Mutating an antibody against peptidyl-tRNA hydrolase

The target, a peptidyl-tRNA hydrolase from Protostomia: MSLVQYVVVRGDLNWPVGALIAQGCHSCVSAIVSNLSDEKTREYINALDSMHKVVLKAENAEQLSELSKVLTENEIPFYCWTEQPENIKTCLATVPREKSVLSKYFKQFKLFQ

The starting antibody Fv: VH: QVQLVQSGAEVKKPGSSVKVSCKASGGDFSRATISWVRQAPGQGLEWMGWISVRYGGANYAQKFQGRVIITADESSNTAYMELNSLKSEDTAVYYCAKLITTPRITGHVRTYDVRFIWGQGTMVTVSS VL: DIVLTQTPLSLPVSLGDQASISCRSSQSLVDINGNTYLHWYLQKPGQSPKLLIYKVSNRDSGVPDRFSGSGSGTDFTLKISRVEAEDLGVYFCSQNLDGPVRTFGAGTKLELK

In silico complex, binder last:
């Protein structure tokens, strides 16, 4: 029904909340801008009042790496942000899809609280 | 030009602590990432941890978790590494290092040139 | 953690020889964007490490063209086409796939026969 981005943020960095929010922003914008030819992406940005995101926590870099491998194998585009100069993968955001398409790949993650 | 200058050599007794300083000149320290690496005599390089100056978060190698504290002081452009509960096997040269990344100008900005700048090293000797 | 295994640990040479040093990673050092985070350092006696090659094959500023790096994924090689006296010392590979500095190989001592 509504389109959603799944957003997985590193929770193990001991960074301020504002810095972590910025990582989510970087990754989400990058996922959209890198996929403007994608029909669901265009639908998502054309309905700004309906944008939805699910924000989850990764406990380490390996969880993001394994997630990216699974999404690649299942042909789900995403963007994984690398923060410089730290050179750390900080956040992964999917392209917009229906929740029923995405949710099965994210069962291992908890909500970011 | 970016330069890292470390504090002088120290001789310590087992059970004590040492705090090594790393003063940066050149570049923007507030956006720096400072890493600490040690090298025991005749041995290889061993990563200890790093700090993001702007974010204040330090990350530690598992081996040093609980014994090492890495901090930064923006007012003096200086990073610090404190190692507690010293043992004889902590005798080593301690280095600070800074990673510098520069975006490549190639049309796509997803790649970076990298440079590592190292301090001169600080010998810490732990003996009874 | 990612383990870097260097071979050989000692490499005796004559001046003018070609030298070849291997570094093998326990995991791929290629990130999802295609960047490969393998670097080479030279440490001369009494000195701090000095960067030679970053990201597999890029020479740092001022590094002579007799140094070249190659490899992919998990297997990497540093070559010195004609060894000079100033090249003697210990060579380390290093990776920073996640973070500014992470792990190092054990080192390869380049020394005269």
């Amino acid at each position: 029904m509504s389109l959603v981005q799944y957003v997985v943020v590193r929770g193990d960095l001991n960074w301020p909340v504002g810095a972590l929010i910025a990582q989510g922003c970087h990754s989400c914008v990058s996922a959209i801008v890198s996929n403007l030819s994608d029909e669901k992406t265009r639908e998502y940005i054309n309905a700004l009042d309906s944008m939805h995101k699910v924000v989850l926590k990764a406990e380490n870099a390996e969880q993001l790496s394994e997630l990216s491998k699974v999404l690649t194998e299942n042909e789900i585009p995403f963007y994984c942000w690398t923060e410089q100069p730290e050179n750390i993968k900080t956040c992964l955001a999917t392209v917009p899809r229906e929740k029923s398409v995405l949710s099965k790949y994210f069962k291992q993650f908890k909500l970011f609280q | 030009q970016v330069q890292l200058v470390q504090s002088g050599a120290e001789v310590k007794k087992p059970g004590s602590s040492v705090k090594v300083s790393c003063k940066a000149s050149g570049g923007d320290f507030s956006r720096a990432t400072i890493s600490w690496v040690r090298q025991a005599p005749g041995q290889g390089l061993e990563w200890m941890g790093w700090i993001s100056v702007r974010y204040g978060g330090a990350n530690y190698a598992q081996k040093f978790q609980g014994r090492v504290i890495i901090t930064a002081d923006e007012s003096s452009n200086t990073a610090y590494m404190e190692l507690n509960s010293l043992k004889s096997e902590d005798t080593a040269v301690y280095y600070c290092a800074k990673l510098i990344t520069t975006p490549r100008i190639t049309g796509h900005v997803r790649t970076y040139d990298v440079r590592f700048i190292w301090g001169q090293g600080t010998m810490v000797t732990v003996s009874s | 953690d990612i383990v870097l295994t260097q071979t050989p640990l000692s490499l005796p040479v004559s001046l003018g020889d070609q030298a070849s040093i291997s570094c093998r990673s326990s995991q791929s050092l290629v990130d999802i964007n295609g960047n490969t985070y393998l670097h080479w350092y030279l440490q001369k006696p009494g000195q701090s490490p000095k960067l030679l090659i970053y990201k597999v094959s890029n020479r740092d500023s001022g590094v002579p063209d007799r140094f070249s790096g190659s490899g992919s994924g998990t297997d990497f090689t540093l070559k010195i086409s004609r060894v000079e006296a100033e090249d003697l010392g210990v060579y380390f590979c290093s990776q920073n796939l996640d973070g500014p500095v992470r792990t190092f190989g054990a080192g390869t001592k380049l020394e005269l026969k």

The site centres on target E83 to K89, a loop and its flanking strands, with R10 and the L13–P16 loop alongside. At the outset, heavy S52 and R54 bond to target E86, heavy Y55 rests on target W15 and P16, and light D31 and D98 pair with target K89 and R10, respectively. Numbering is sequential along each chain. All structures and binding effects here are computed, and none has been measured. Each mutant is compared with the parent sequence, the best design up to that point.

Problem 1. What does an acid in CDR-H3, heavy T101E, do? Solution. It is predicted to bind worse. Threonine hydrogen-bonds to and packs against target Q84, whereas glutamate lies against target P85. New contacts form elsewhere, but light N96 loses its backbone bond to target N87. Extra negative charge may be unwelcome on this acidic stretch.

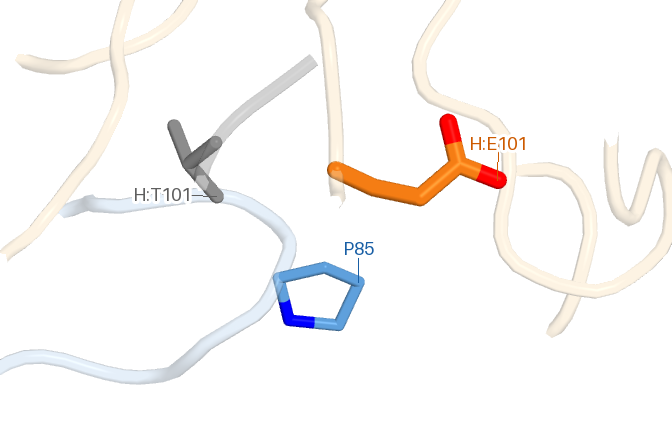
Heavy T101E near target P85, with the old side chain gray, the new one orange and target residues blue. The close-ups each come from a single predicted structure, whose polar contacts are dashed; a bond that most other predictions lack is treated as absent in the text.

Problem 2. How does heavy L99N, a polar replacement in CDR-H3, fare? Solution. It underperforms in silico. Both side chains only graze the target, but heavy T101 loses its hold on target Q84. Leucine may help support the loop.

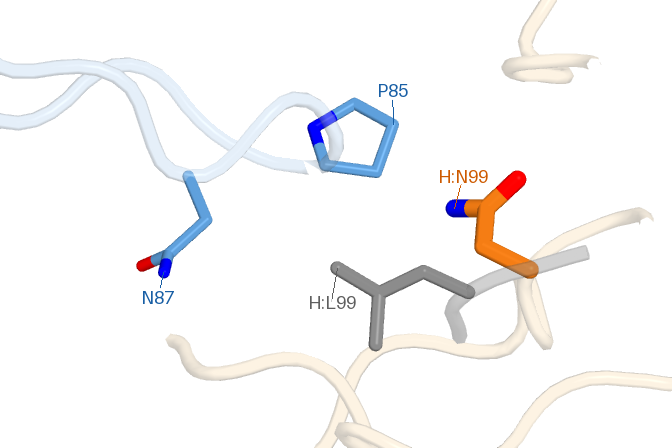
Heavy L99N with target P85 and N87.

Problem 3. Does one methyl group in CDR-H2, heavy G57A, matter? Solution. Predicted affinity rises, and this mutant becomes the parent sequence. Alanine brushes target L13, N14 and W15 just as glycine does, so contacts leave the gain unexplained. It may stiffen the loop.

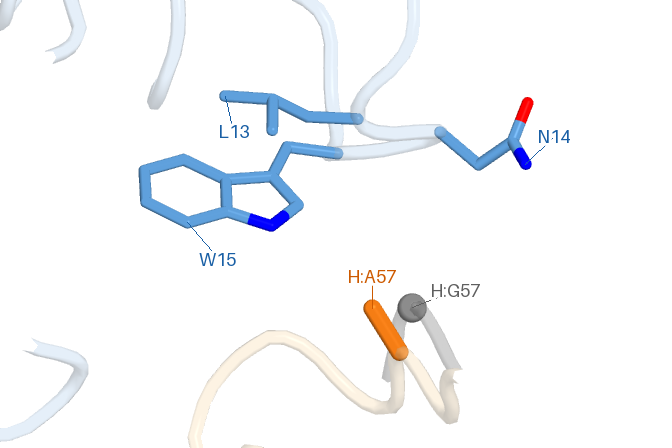
Heavy G57A with target L13, N14 and W15.

Problem 4. What follows from heavy T33Y/light N96I, in CDR-H1 and CDR-L3? Solution. The pair is expected to hurt badly. Tyrosine packs on target E86, but heavy W50 and S52 stop doing so, which suggests crowding. Light I96 lacks the backbone bond that asparagine makes to target N87. Either mutation could be responsible.

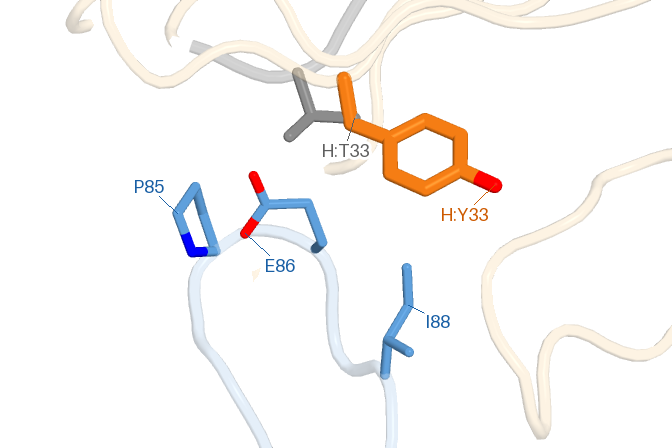
Heavy T33Y with target P85, E86 and I88.

Problem 5. What about a smaller ring in CDR-H3, heavy Y112H? Solution. This is predicted to be harmful. Histidine keeps the packing on target Q84 and adds a hydrogen bond to it, but light G99 loses a backbone bond to target N87. A local gain can come with a loss across the interface.

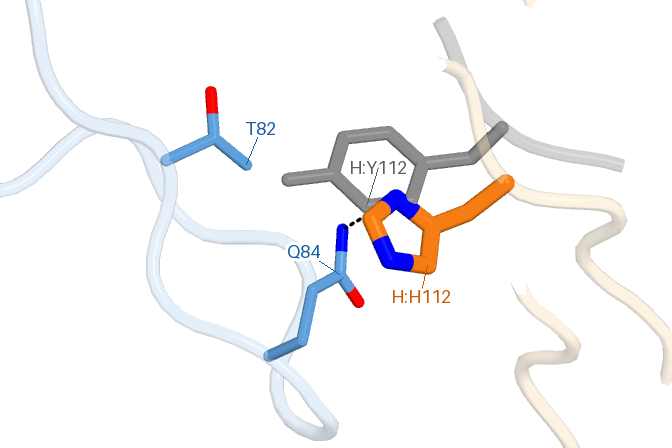
Heavy Y112H with target T82 and Q84.

Problem 6. How does heavy Y112R fare alongside light Y37W in CDR-L1? Solution. Predicted affinity falls. Arginine packs on target Q84 and N87 and bonds to the latter, but its positive charge approaches target K89, a possible source of repulsion. Heavy T101 stops packing on target Q84, while tryptophan, like tyrosine, only skims the target.

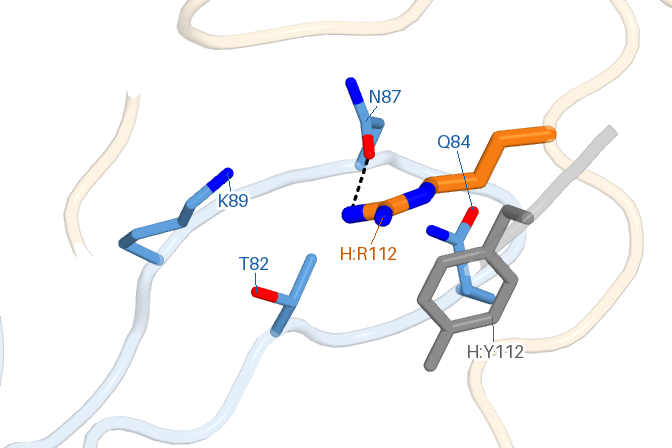
Heavy Y112R with target Q84, N87 and K89.

Problem 7. What happens with heavy S52R/light G99L, in CDR-H2 and CDR-L3? Solution. The mutant is predicted to bind far worse, and no reliable pose emerges. In the parent sequence, serine hydrogen-bonds to target E86 and glycine bonds backbone to backbone with target N87. Such close fits probably leave little room, though the two mutations cannot be judged separately.

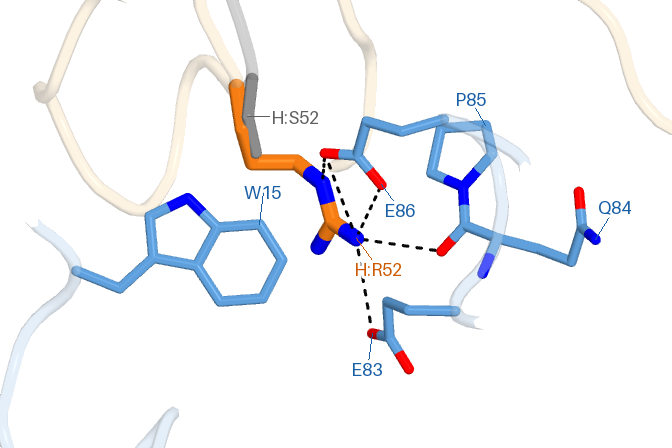
Heavy S52R with target W15 and E83 to E86.

Problem 8. What does removing a CDR-H2 hydroxyl, heavy Y55F, do? Solution. It is expected to hurt. The ring still packs on target W15, P16, A19 and E86, but the hydrogen bond to target E83 is gone. Light G99 also loses a backbone bond to target N87, and either loss may contribute.

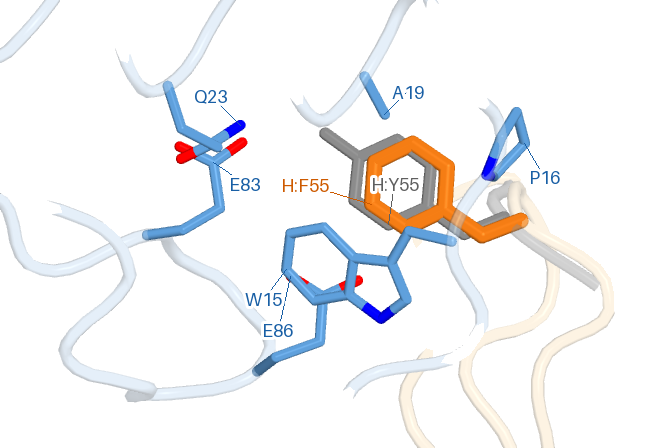
Heavy Y55F with target W15, P16, A19, E83 and E86.

Problem 9. What about turning a CDR-L1 amide into an acid, light N33D? Solution. It outperforms the parent sequence in silico and replaces it. Asparagine grazes target C80 and T82, while aspartate makes no lasting contact, so the effect seems indirect. Heavy R31 gains packing on target P85, as do heavy T33 and L99 on target E86. Among the losses is the bond from heavy Y55 to target E83, apparently dispensable here.

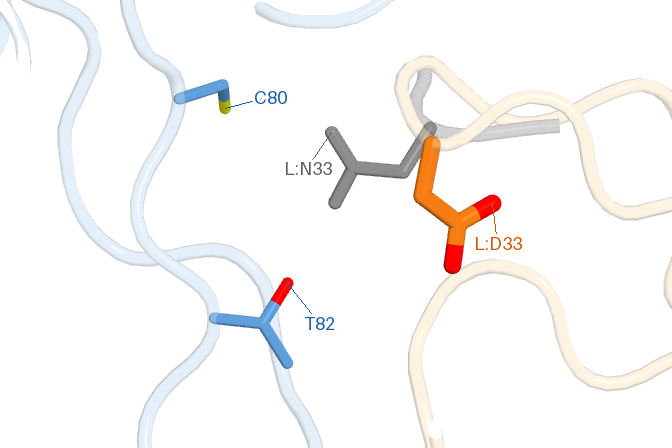
Light N33D with target C80 and T82.

Problem 10. How do hydrophobic replacements in CDR-H1 and CDR-L3, heavy T33V/light R102L, fare? Solution. They are predicted to be helpful, and both enter the parent sequence. Valine, similar to threonine in shape, extends the packing from target E86 to P85. Neither residue at light 102 touches the target steadily. Heavy N59 gains contact with target L13, while light L97 loses a backbone bond to target K89. Neither mutation can be credited alone.

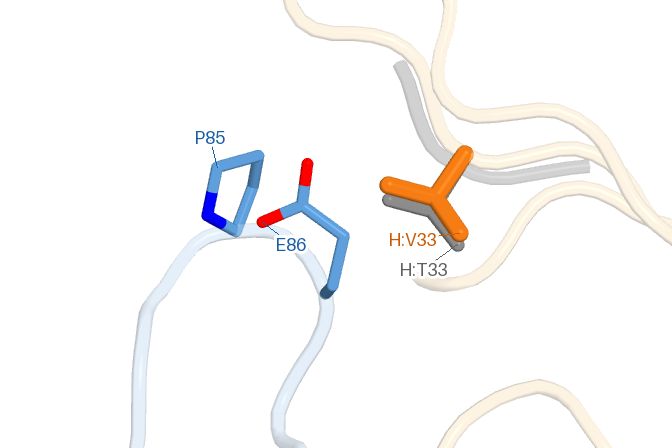
Heavy T33V with target P85 and E86.

Problem 11. What does the same swap do in CDR-H3, as heavy T106V? Solution. It is predicted to be harmless but no improvement, so the parent sequence stays. Neither side chain holds the target, and a new bond from light Q27 to target E62 brings no evident benefit.

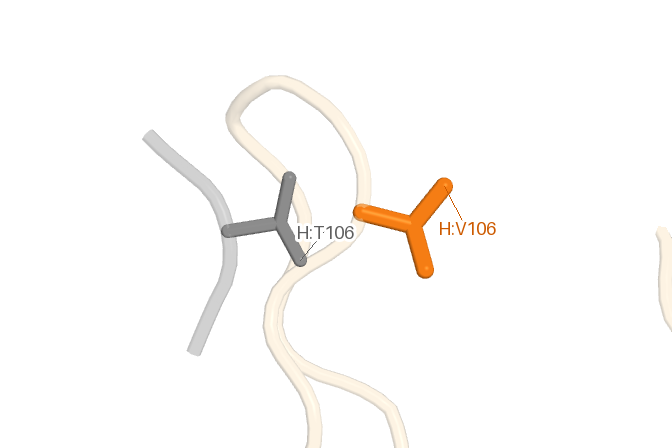
Heavy T106V, with no target residue close enough to draw.

Problem 12. What comes of heavy L99M/H108G, both in CDR-H3? Solution. Predicted affinity holds level, and neither is kept. Methionine preserves leucine's packing on target E86 and also reaches N87, consistent with a position that suits flexible hydrophobic side chains. Heavy 108 has no stable contact before or after.

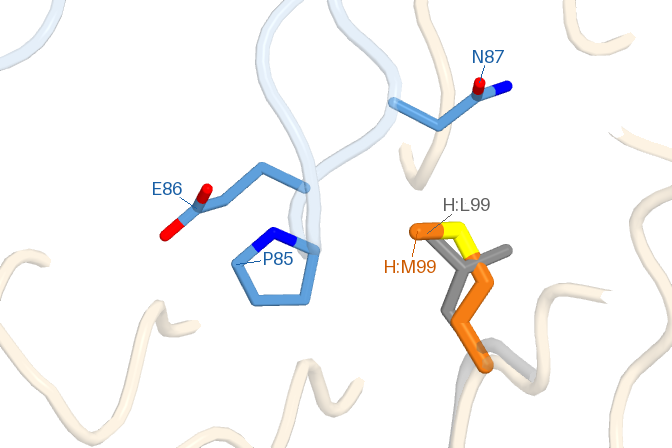
Heavy L99M with target P85, E86 and N87.

Problem 13. What about the conservative pair light I32L/D98E, in CDR-L1 and CDR-L3? Solution. It matches the parent sequence in silico and is set aside. Leucine adds target S68 and F78 to contacts with C80 and K89. Glutamate keeps the salt bridge to target R10 but packs on I88 instead of A61. Heavy N59 trades target L13 for the backbone of D12, so gains and losses may cancel.

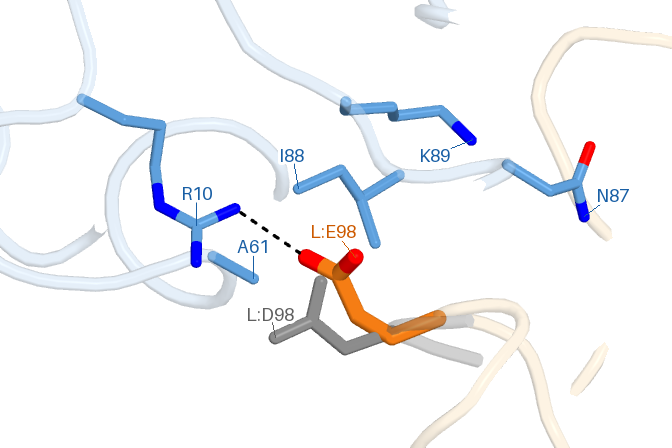
Light D98E with target R10, A61 and I88.

Problem 14. How does replacing a CDR-L3 proline, light P100I, turn out? Solution. The mutant is predicted to bind worse. Proline packs against target I88, whereas isoleucine merely brushes E86, N87 and I88. The rigid ring probably supplies a shape that hydrophobicity alone cannot.

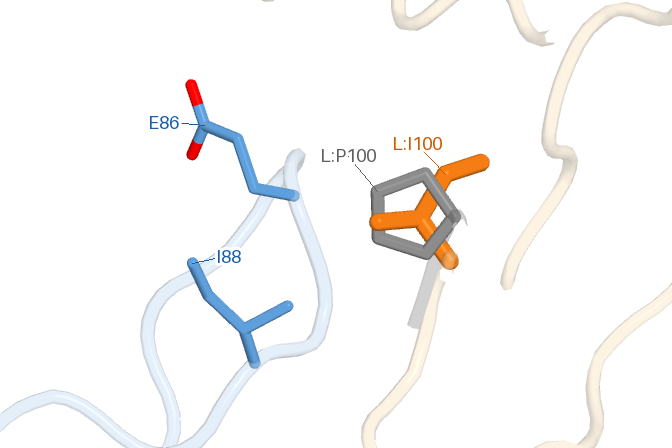
Light P100I with target E86 and I88.

Problem 15. What if light Y37W is paired with heavy Y112I? Solution. Predicted affinity is about unchanged, and the parent sequence stands. Isoleucine gives up firm packing on target Q84, and light 37 still just grazes target N87. New packing by light D31 on target K89, and light I32 on target S68 and F78, may compensate. This hints that arginine was the trouble in mutant 6, although the parent sequence differed.

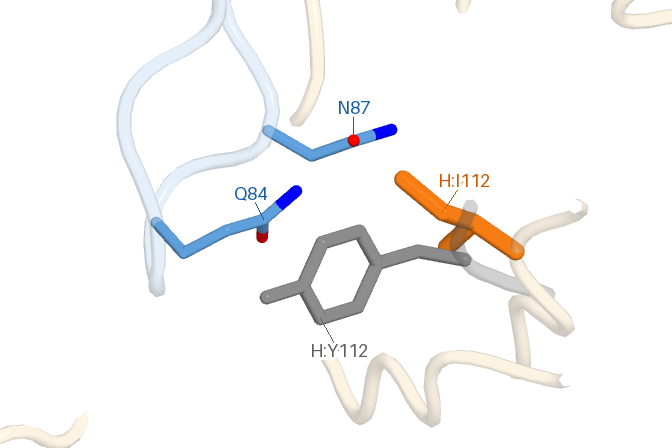
Heavy Y112I with target Q84 and N87.

Problem 16. What do histidines do in heavy L99H/light P100H? Solution. The pair underperforms severely in silico. Light H100 still packs on target I88, but heavy H99 loses leucine's contact with target E86. Heavy A58 and N59 also lose bonds to target N14 and L13, respectively. Both positions have suffered from single mutations, so both may contribute.

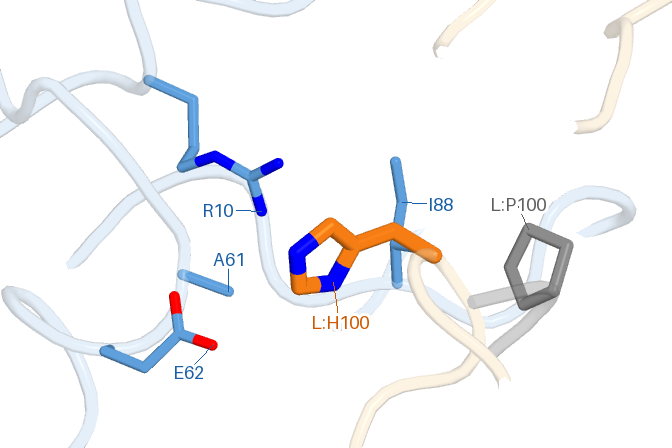
Light P100H with target R10, A61, E62 and I88.

The best design overall is mutant 10, carrying heavy T33V/G57A and light N33D/R102L. It has a confidently modelled interface and is predicted to bind far better than the starting antibody.

Its sequence: VH: QVQLVQSGAEVKKPGSSVKVSCKASGGDFSRAVISWVRQAPGQGLEWMGWISVRYGAANYAQKFQGRVIITADESSNTAYMELNSLKSEDTAVYYCAKLITTPRITGHVRTYDVRFIWGQGTMVTVSS VL: DIVLTQTPLSLPVSLGDQASISCRSSQSLVDIDGNTYLHWYLQKPGQSPKLLIYKVSNRDSGVPDRFSGSGSGTDFTLKISRVEAEDLGVYFCSQNLDGPVLTFGAGTKLELK

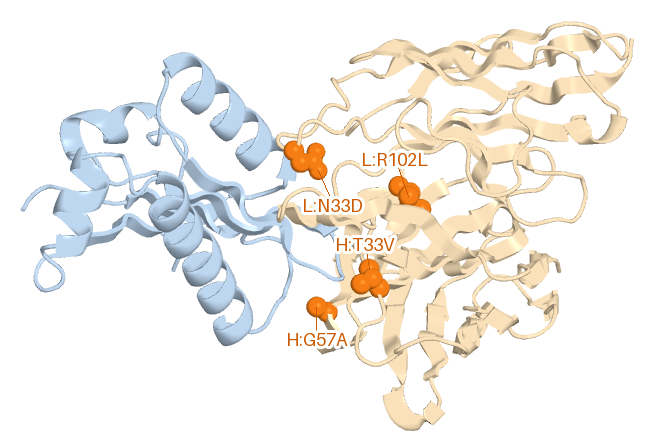
The final complex, with the target pale blue, the binder pale orange and side chains that differ from the start as orange spheres.

What does this target want? The predictions favor enclosing target P85 and E86 with a small hydrogen-bonding heavy S52, a positive heavy R54, an aromatic heavy W50, a compact heavy V33 and a hydrophobic leucine or methionine at heavy 99. Along target L13–P16, they favor tyrosine at heavy 55 and alanine at heavy 57, with heavy A58 and N59 supplying hydrogen bonds. On the light chain, acids at 31 and 98 meet target K89 and R10, G99 lies against the backbone of target N87, and P100 fits target I88. Aspartate at light 33 is favored despite lacking steady contact.

The predictions disfavor polar residues at heavy 99, glutamate at heavy 101, histidine or arginine at heavy 112, and replacing light P100. Bulk at heavy 33, heavy 52 or light 99 is also suspect, though each was tried only in a pair.